The starting design is a 126-residue nanobody set against an OmpR/PhoB-type domain-containing protein from Vibrio. Nothing here is measured; the structures and outcomes are all computed predictions.

Target sequence: MPINIEFHAGSLALVIEKRHKKKTEPFSLTLTRSEFLVLKELASNCGKHLSKEHLFRIGWPDSYVGSNSLPMTIMSLRKKLHLVGDFWEISTIQRHGYSLNVAMYYRQTKIKVTF

Starting design: QVQLQESGGGLVQPGSSLRLSCAASGFNFKDYAMHWVRQAPGKGPEWVSIITGIISLPNYATSVKGRFSISRDNPSKTLYLQMNSLRPEDSAVYYCARNKRRPGVGSNPLRRIDYRGQGTQVTVSS

Here is the predicted structure of the unmutated complex.
Amino acid sequence: MPINIEFHAGSLALVIEKRHKKKTEPFSLTLTRSEFLVLKELASNCGKHLSKEHLFRIGWPDSYVGSNSLPMTIMSLRKKLHLVGDFWEISTIQRHGYSLNVAMYYRQTKIKVTF
Amino acid sequence: QVQLQESGGGLVQPGSSLRLSCAASGFNFKDYAMHWVRQAPGKGPEWVSIITGIISLPNYATSVKGRFSISRDNPSKTLYLQMNSLRPEDSAVYYCARNKRRPGVGSNPLRRIDYRGQGTQVTVSS
């Protein structure tokens, strides 16, 4: 079943809907600004390993933050992605950074992402 | 205590349909993806289908895609499997199973299951 995932910068929301279920209300997940920016970057590069340094620059472009800000943001994103059905999983790439991947059950599912 | 109770199995002829049900209790049903798994005599468990909780996104093993339909009713805490065009190779004990709450690493779909029911027998024979 195809799914659409939309990133809405104005509301800092991830909107998820099934493409063939026009009568079903879409599910909306509100994110903090850093969560939105980090998740958007991970999703734009689905399957690729992104470094901690890169994700820090993306998630906090205008500020100084402590070294725990990114791990805490990833932990929060994992909890929020669980609420929308676990079709995306964030993996820790030891000593490097993070990767977002489509869960094994949905690797053949057509997922359309709009940024 | 997590409880999963399957029902709806039986003996049917090839080409028939059956609808399996699974009554869930002891956990917040809508927060969990749910699976159907089957096990034929002398074989290991085989993953059949998954459906996610809140957005109810289904997927299927290739062997059943187009014939089986998974669904859920979150208010009644019930999972369903509609099985159409049944074949003798679909004969198995069918288990309702809960997906682990934490997203994790791993390629084995059966390792993502933390609880399953006692199963319901489906036999497709002429």
């Amino acid at each position: 079943m195809p799914i659409n995932i939309e990133f809405h910068a104005g509301s800092l929301a991830l909107v998820i809907e099934k493409r063939h279920k026009k009568k079903t209300e879409p599910f909306s997940l509100t994110l903090t600004r850093s969560e939105f920016l980090v998740l958007k970057e991970l999703a734009s590069n689905c399957g690729k390993h992104l470094s901690k340094e890169h994700l820090f620059r993306i998630g906090w472009p205008d500020s100084y933050v402590g070294s725990n800000s990114l791990p805490m943001t990833i932990m929060s994103l994992r909890k929020k992605l669980h609420l929308v059905g676990d079709f995306w999983e964030i993996s820790t790439i030891q000593r490097h950074g993070y990767s977002l991947n489509v869960a094994m059950y949905y690797r053949q599912t057509k997922i359309k992402v709009t940024f | 205590q997590v409880q999963l109770q399957e029902s709806g199995g039986g003996l049917v002829q090839p080409g028939s349909s059956l609808r399996l049900s699974c009554a869930a209790s002891g956990f917040n049903f809508k927060d969990y993806a749910m699976h159907w798994v089957r096990q034929a005599p002398g074989k290991g468990p085989e993953w059949v289908s998954i459906i996610t909780g809140i957005i109810s996104l289904p997927n299927y093993a290739t062997s059943v895609k187009g014939r089986f339909s998974i669904s859920r009713d979150n208010p009644s805490k019930t999972l369903y499997l509609q099985m159409n065009s049944l074949r003798p190779e679909d004969s198995a004990v069918y288990y309702c199973a809960r997906n682990k709450r934490r997203p994790g690493v791993g390629s084995n779909p059966l390792r993502r299951i933390d609880y399953r029911g006692q199963g319901t027998q489906v036999t497709v024979s002429s």

Residues are numbered sequentially along each chain, not by an antibody scheme. The binder surrounds the target's loop residue Y105 with H35 from CDR1, framework W47, I50 from CDR2, and P109 and R112 from CDR3. CDR2 also lies against target M1, I3, F27, L83, V84, G85 and Y106, with backbone hydrogen bonds to K18 and Y106. Binder D31 and R101 reach a target helix at H82, and R112 forms a salt bridge with target E89.

## Step 1: R101N

R101, in CDR3, rests against target H82 and hydrogen bonds to it. Carrying R101N, the binder about matches the parent in predicted binding, and the parent stays. Asparagine keeps both interactions, suggesting that arginine's length and charge are dispensable here.

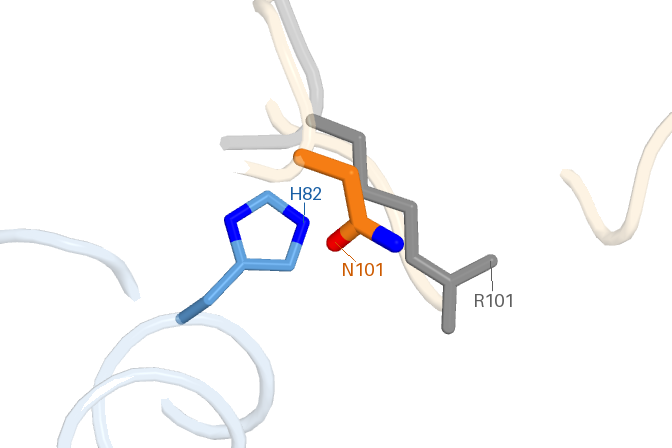
R101N beside target H82, with the old side chain gray, the new one orange and the target blue. Each close-up shows one of several predicted models, with close polar atoms joined by dashes; the description keeps to bonds found in a majority of the models.

## Step 2: N99H

N99, in CDR3, only grazes target Y105. N99H is predicted to benefit binding, and this variant becomes the parent. Histidine sits against Y105, and binder D31 gains contact with target L83. The flat imidazole ring probably offers the tyrosine more surface than the small amide does.

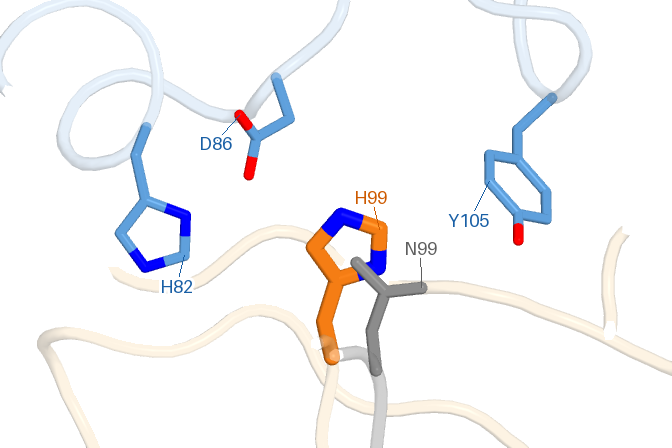
N99H with target H82, D86 and Y105.

## Step 3: I54L

In this parent, CDR2 residue I54 leans on target F27. With I54L, the modelled hold is neither firmer nor looser, so isoleucine stays. Leucine meets target L83 instead, apparently trading one hydrophobic contact for another of similar worth.

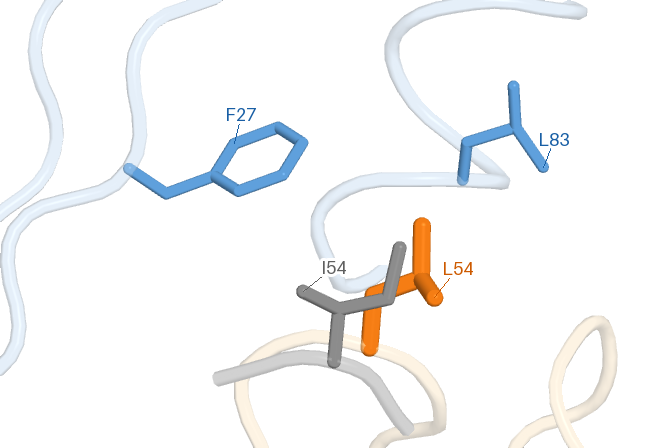
I54L with target F27 and L83.

## Step 4: T52D

T52, in CDR2, lies against target G85 and Y106. The T52D variant is a weaker predicted binder than the parent and is dropped. Aspartate touches V84 and G85 but leaves Y106, while binder L57 loses target M1. A carboxylate is probably costly in this close space, where it must shed water without gaining a salt bridge.

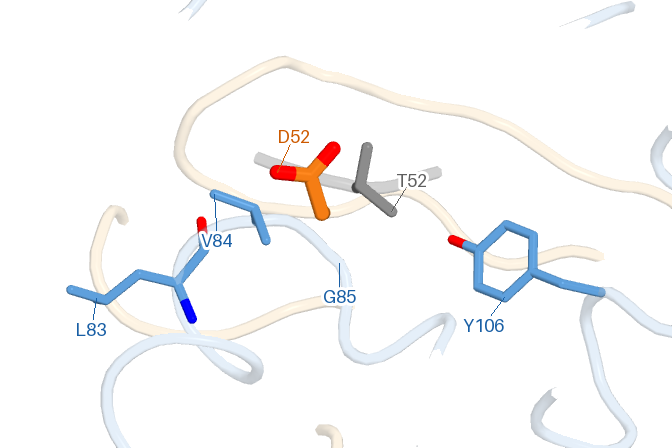
T52D with target L83, V84, G85 and Y106.

## Step 5: I55V

I55, in CDR2, contacts target F27 and V84 and makes a backbone hydrogen bond to K18. I55V is computed to be about neutral for affinity and is not kept. Valine preserves all these interactions, so a slightly smaller branched side chain seems sufficient.

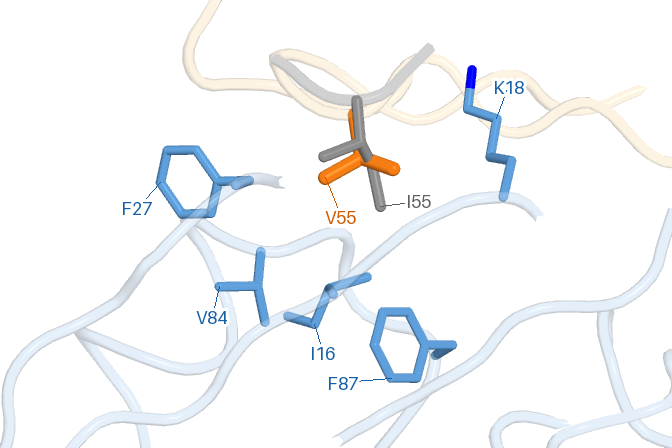
I55V with target I16, K18, F27, V84 and F87.

## Step 6: I55F and R112V

I55F puts a ring at the position beside target F27, V84 and K18, while R112V removes the CDR3 arginine that pairs with target E89 and flanks Y105. This binder underperforms the parent in predicted binding, and neither change is kept. Its placement is too uncertain to read contacts from. Crowding at 55 and loss of charge at 112 are both plausible causes.

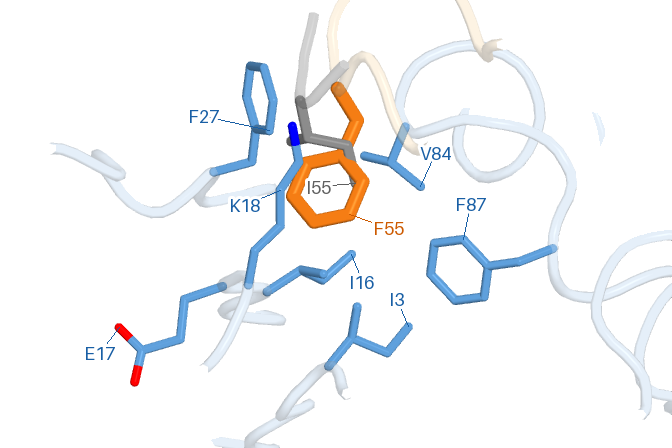
I55F among target residues including I16, K18, F27 and V84.

## Step 7: R112V

R112V now comes alone, replacing the same partner of target E89 and Y105. The change is predicted to harm binding, so arginine stays. Valine still touches Y105 but cannot form the salt bridge, and binder D31 and L57 lose target L83 and M1, respectively. The charge pair probably matters, and its loss could explain step 6 without any harm from I55F.

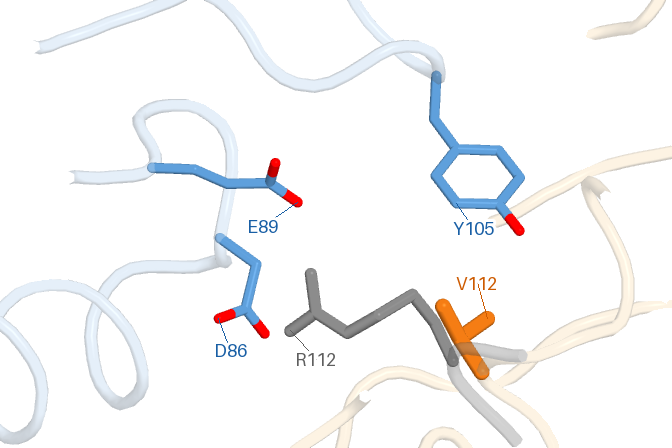
R112V with target D86, E89 and Y105.

## Step 8: T52W and I54F

Aromatic rings replace CDR2 residues T52, next to target G85 and Y106, and I54, next to F27. Against the parent, the modelled hold is far looser, and both changes are discarded. No reliable arrangement of the complex emerges. Tryptophan may be too large for the space by G85, though the phenylalanine could also contribute.

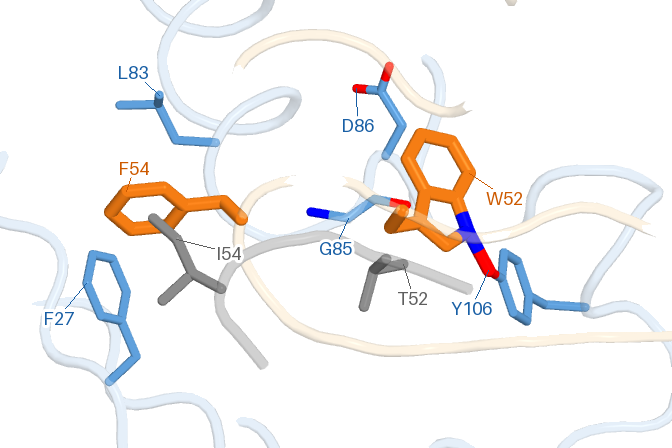
T52W and I54F with target F27, L83, G85, D86 and Y106.

## Step 9: H35L and S56D

H35, in CDR1, borders target Y105, and S56, in CDR2, has a backbone hydrogen bond to target K18. The variant with H35L and S56D is expected to bind more weakly than the parent, which stays. The complex cannot be modelled with confidence. Losing a polar ring beside Y105 is one possible cause, but neither change is tested alone.

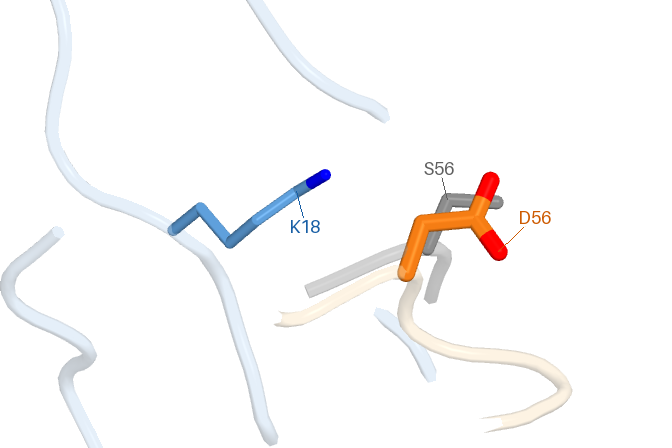
S56D with target K18.

## Step 10: D31E and S56E

Glutamate replaces both CDR1 residue D31, which touches target L83, and S56, the backbone partner of target K18. Together the changes enhance predicted affinity, and both enter the parent. E31 and E56 keep those interactions, while binder L57 loses target M1 and I3, so the contacts do not explain the gain. Attraction between E56 and K18 is conceivable, but no salt bridge appears, and the pair containing acidic S56D fares worse.

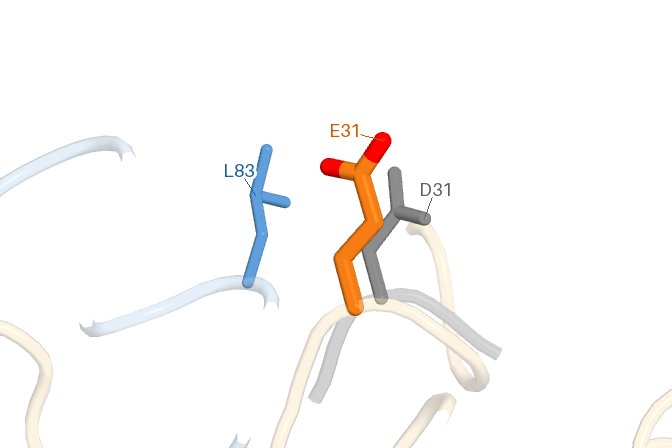
D31E with target L83.

## Step 11: G106S

Binder G106, in CDR3, just brushes target M104. With G106S, the binder is about level with the parent in predicted binding, and glycine stays. Serine is similarly peripheral, so its hydroxyl probably finds nothing useful to do.

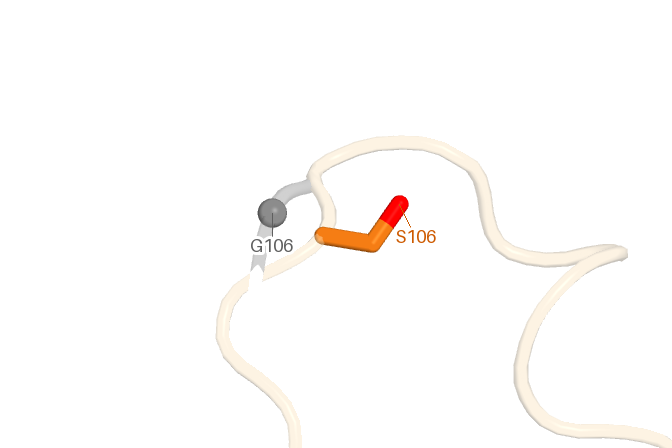
G106S, with no target residue near enough to be drawn.

## Step 12: T52G and N59S

In CDR2, T52 adjoins target G85 and Y106, while N59 contacts Y106 and hydrogen bonds to the backbone of Y105. T52G with N59S is predicted to help binding, and both are carried forward. Serine keeps the interactions of N59, whereas glycine only skims G85 and Y106. Smaller residues may let the loop settle with less strain, but the credit belongs to the pair.

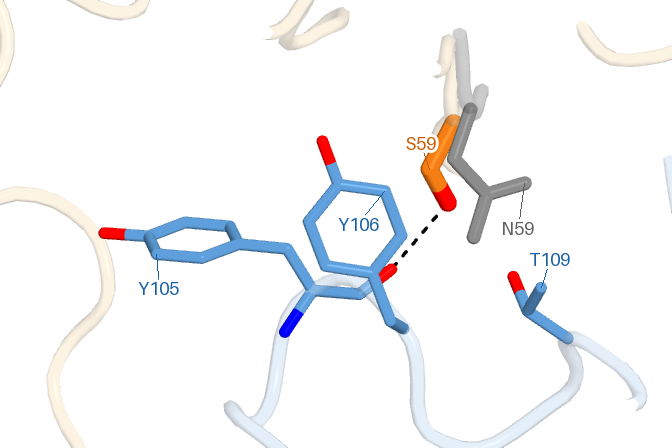
N59S with target Y105, Y106 and T109.

## Step 13: P58L and S107F

P58, in CDR2, rests on target M1, and S107, in CDR3, scarcely reaches target M104. With P58L and S107F, the computed hold is far looser, and the parent stands. Leucine leaves M1 for glancing contact with target Y106 and T109, and phenylalanine only grazes M104 and R107. Target D86 gains a salt bridge with binder R112 but loses contact with H99. Proline may be needed to shape CDR2, although F107 could share responsibility.

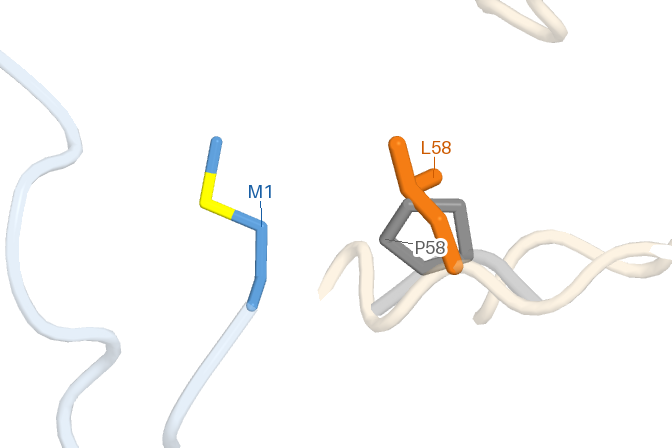
P58L with target M1.

## Step 14: G52R and R112Y

Binder G52 lightly touches target G85 and Y106, and R112 engages E89 and Y105. The variant with G52R and R112Y is a far weaker predicted binder and is set aside. It has no dependable modelled position on the target. Earlier steps suggest that it both crowds position 52 and gives up a useful salt bridge.

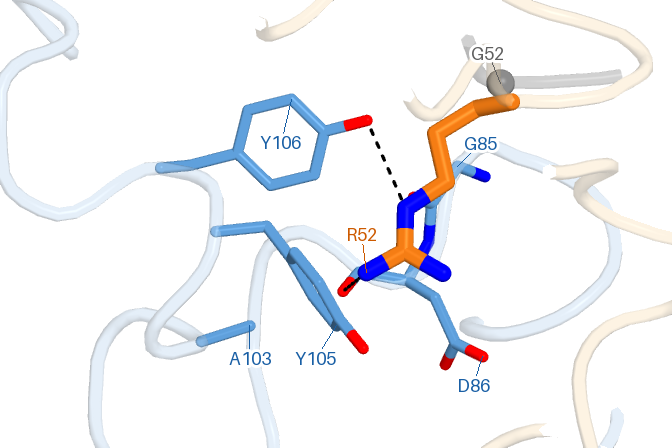
G52R with target G85, D86, A103, Y105 and Y106.

## Step 15: E56W and P109Y

Binder E56 bonds through its backbone to target K18, while CDR3 residue P109 lies against M104 and Y105, with a backbone hydrogen bond to the latter. E56W with P109Y sharply reduces predicted affinity, and neither is kept. The new residues retain these interactions, and only binder Y32 loses its contact, with target H82, which explains little of so large a fall. Loss of the negative charge or of proline's rigidity may matter.

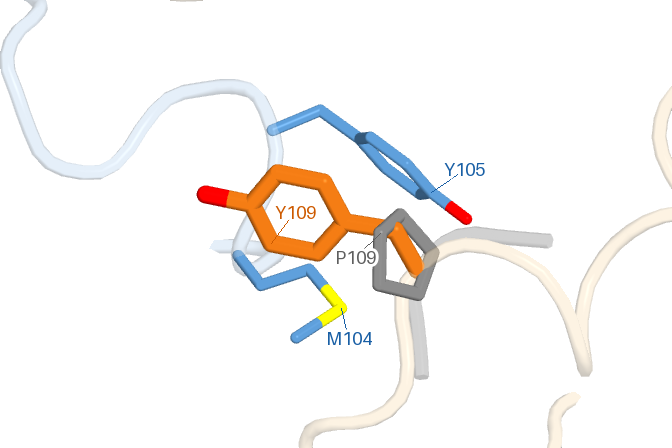
P109Y with target M104 and Y105.

## Step 16: E31I and H99D

Binder E31 touches target L83 and has a backbone hydrogen bond to H82, while H99 sits against D86 and Y105. Carrying E31I and H99D, the binder falls far short of the parent in predicted binding, and both are dropped. I31 and D99 keep only faint contact with H82 and Y105, respectively, and binder Y32 loses H82. Aspartate lacks the ring and may repel target D86, though the disturbed CDR1 contacts could count as well.

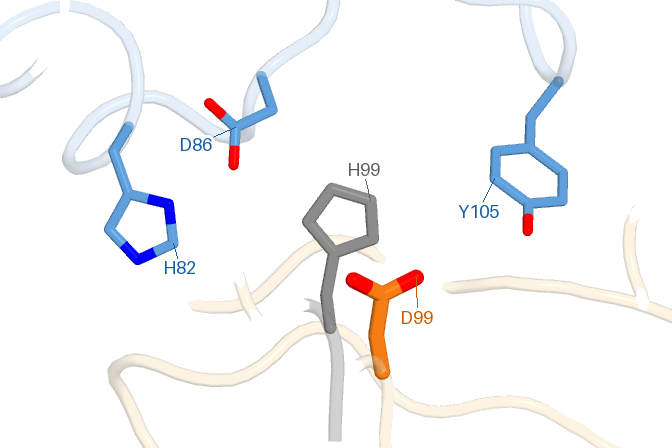
H99D with target H82, D86 and Y105.

## Step 17: P58F and R101N

Binder P58 contacts target M1, and R101 contacts H82. With P58F and R101N, the modelled hold is looser, so the parent stays. Both contacts persist, but binder E56 loses its backbone hydrogen bond to target K18. R101N is about neutral in step 1, albeit in another parent, so suspicion falls on P58F altering the shape of CDR2.

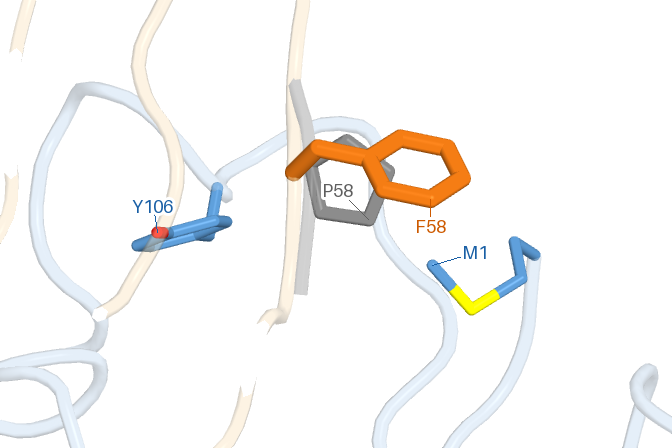
P58F with target M1 and Y106.

## The resulting design and what the target wants

The best design is the parent from step 12, carrying D31E, T52G, S56E, N59S and N99H. Its predicted binding is far better than that of the start, and its interface is modelled with moderate confidence.

Final design: QVQLQESGGGLVQPGSSLRLSCAASGFNFKEYAMHWVRQAPGKGPEWVSIIGGIIELPSYATSVKGRFSISRDNPSKTLYLQMNSLRPEDSAVYYCARHKRRPGVGSNPLRRIDYRGQGTQVTVSS

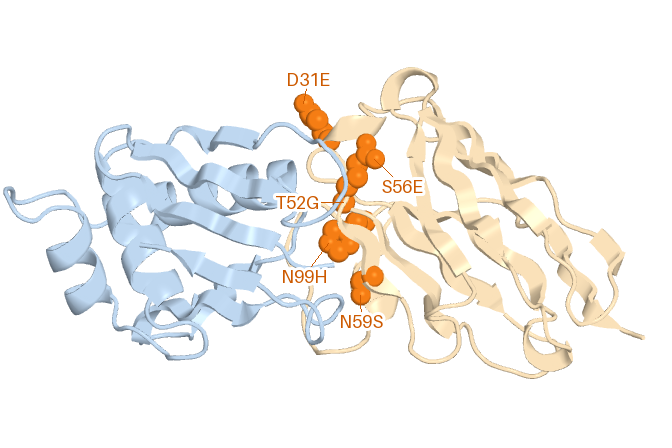
The whole final complex, with the target pale blue, the binder pale orange and side chains that differ from the start as orange spheres.

The predictions favor a binder that encloses target Y105 with H35, W47, I50, H99, P109 and R112. The clearest evidence, from single changes, supports a histidine ring at 99 and an arginine at 112 that reaches target E89.

In CDR2, they favor aliphatic side chains at 54, 55 and 57 against target I3, I16, F27, L83, V84 and Y106, with leucine tolerated at 54 and valine at 55. Small residues at 52 and 59 are favored as a pair, with 59 still able to hydrogen bond to the Y105 backbone. Glutamates at 31 and 56, beside target L83 and K18, are likewise supported only together. Binder positions 101 and 106 accept asparagine and serine, respectively, without gain.

The predictions argue against aspartate at 52 and against giving up the salt bridge at 112. Less certainly, because these changes come in pairs, they also disfavor bulk at 52, an acid at 99 beside target D86, and large replacements for the prolines at 58 and 109.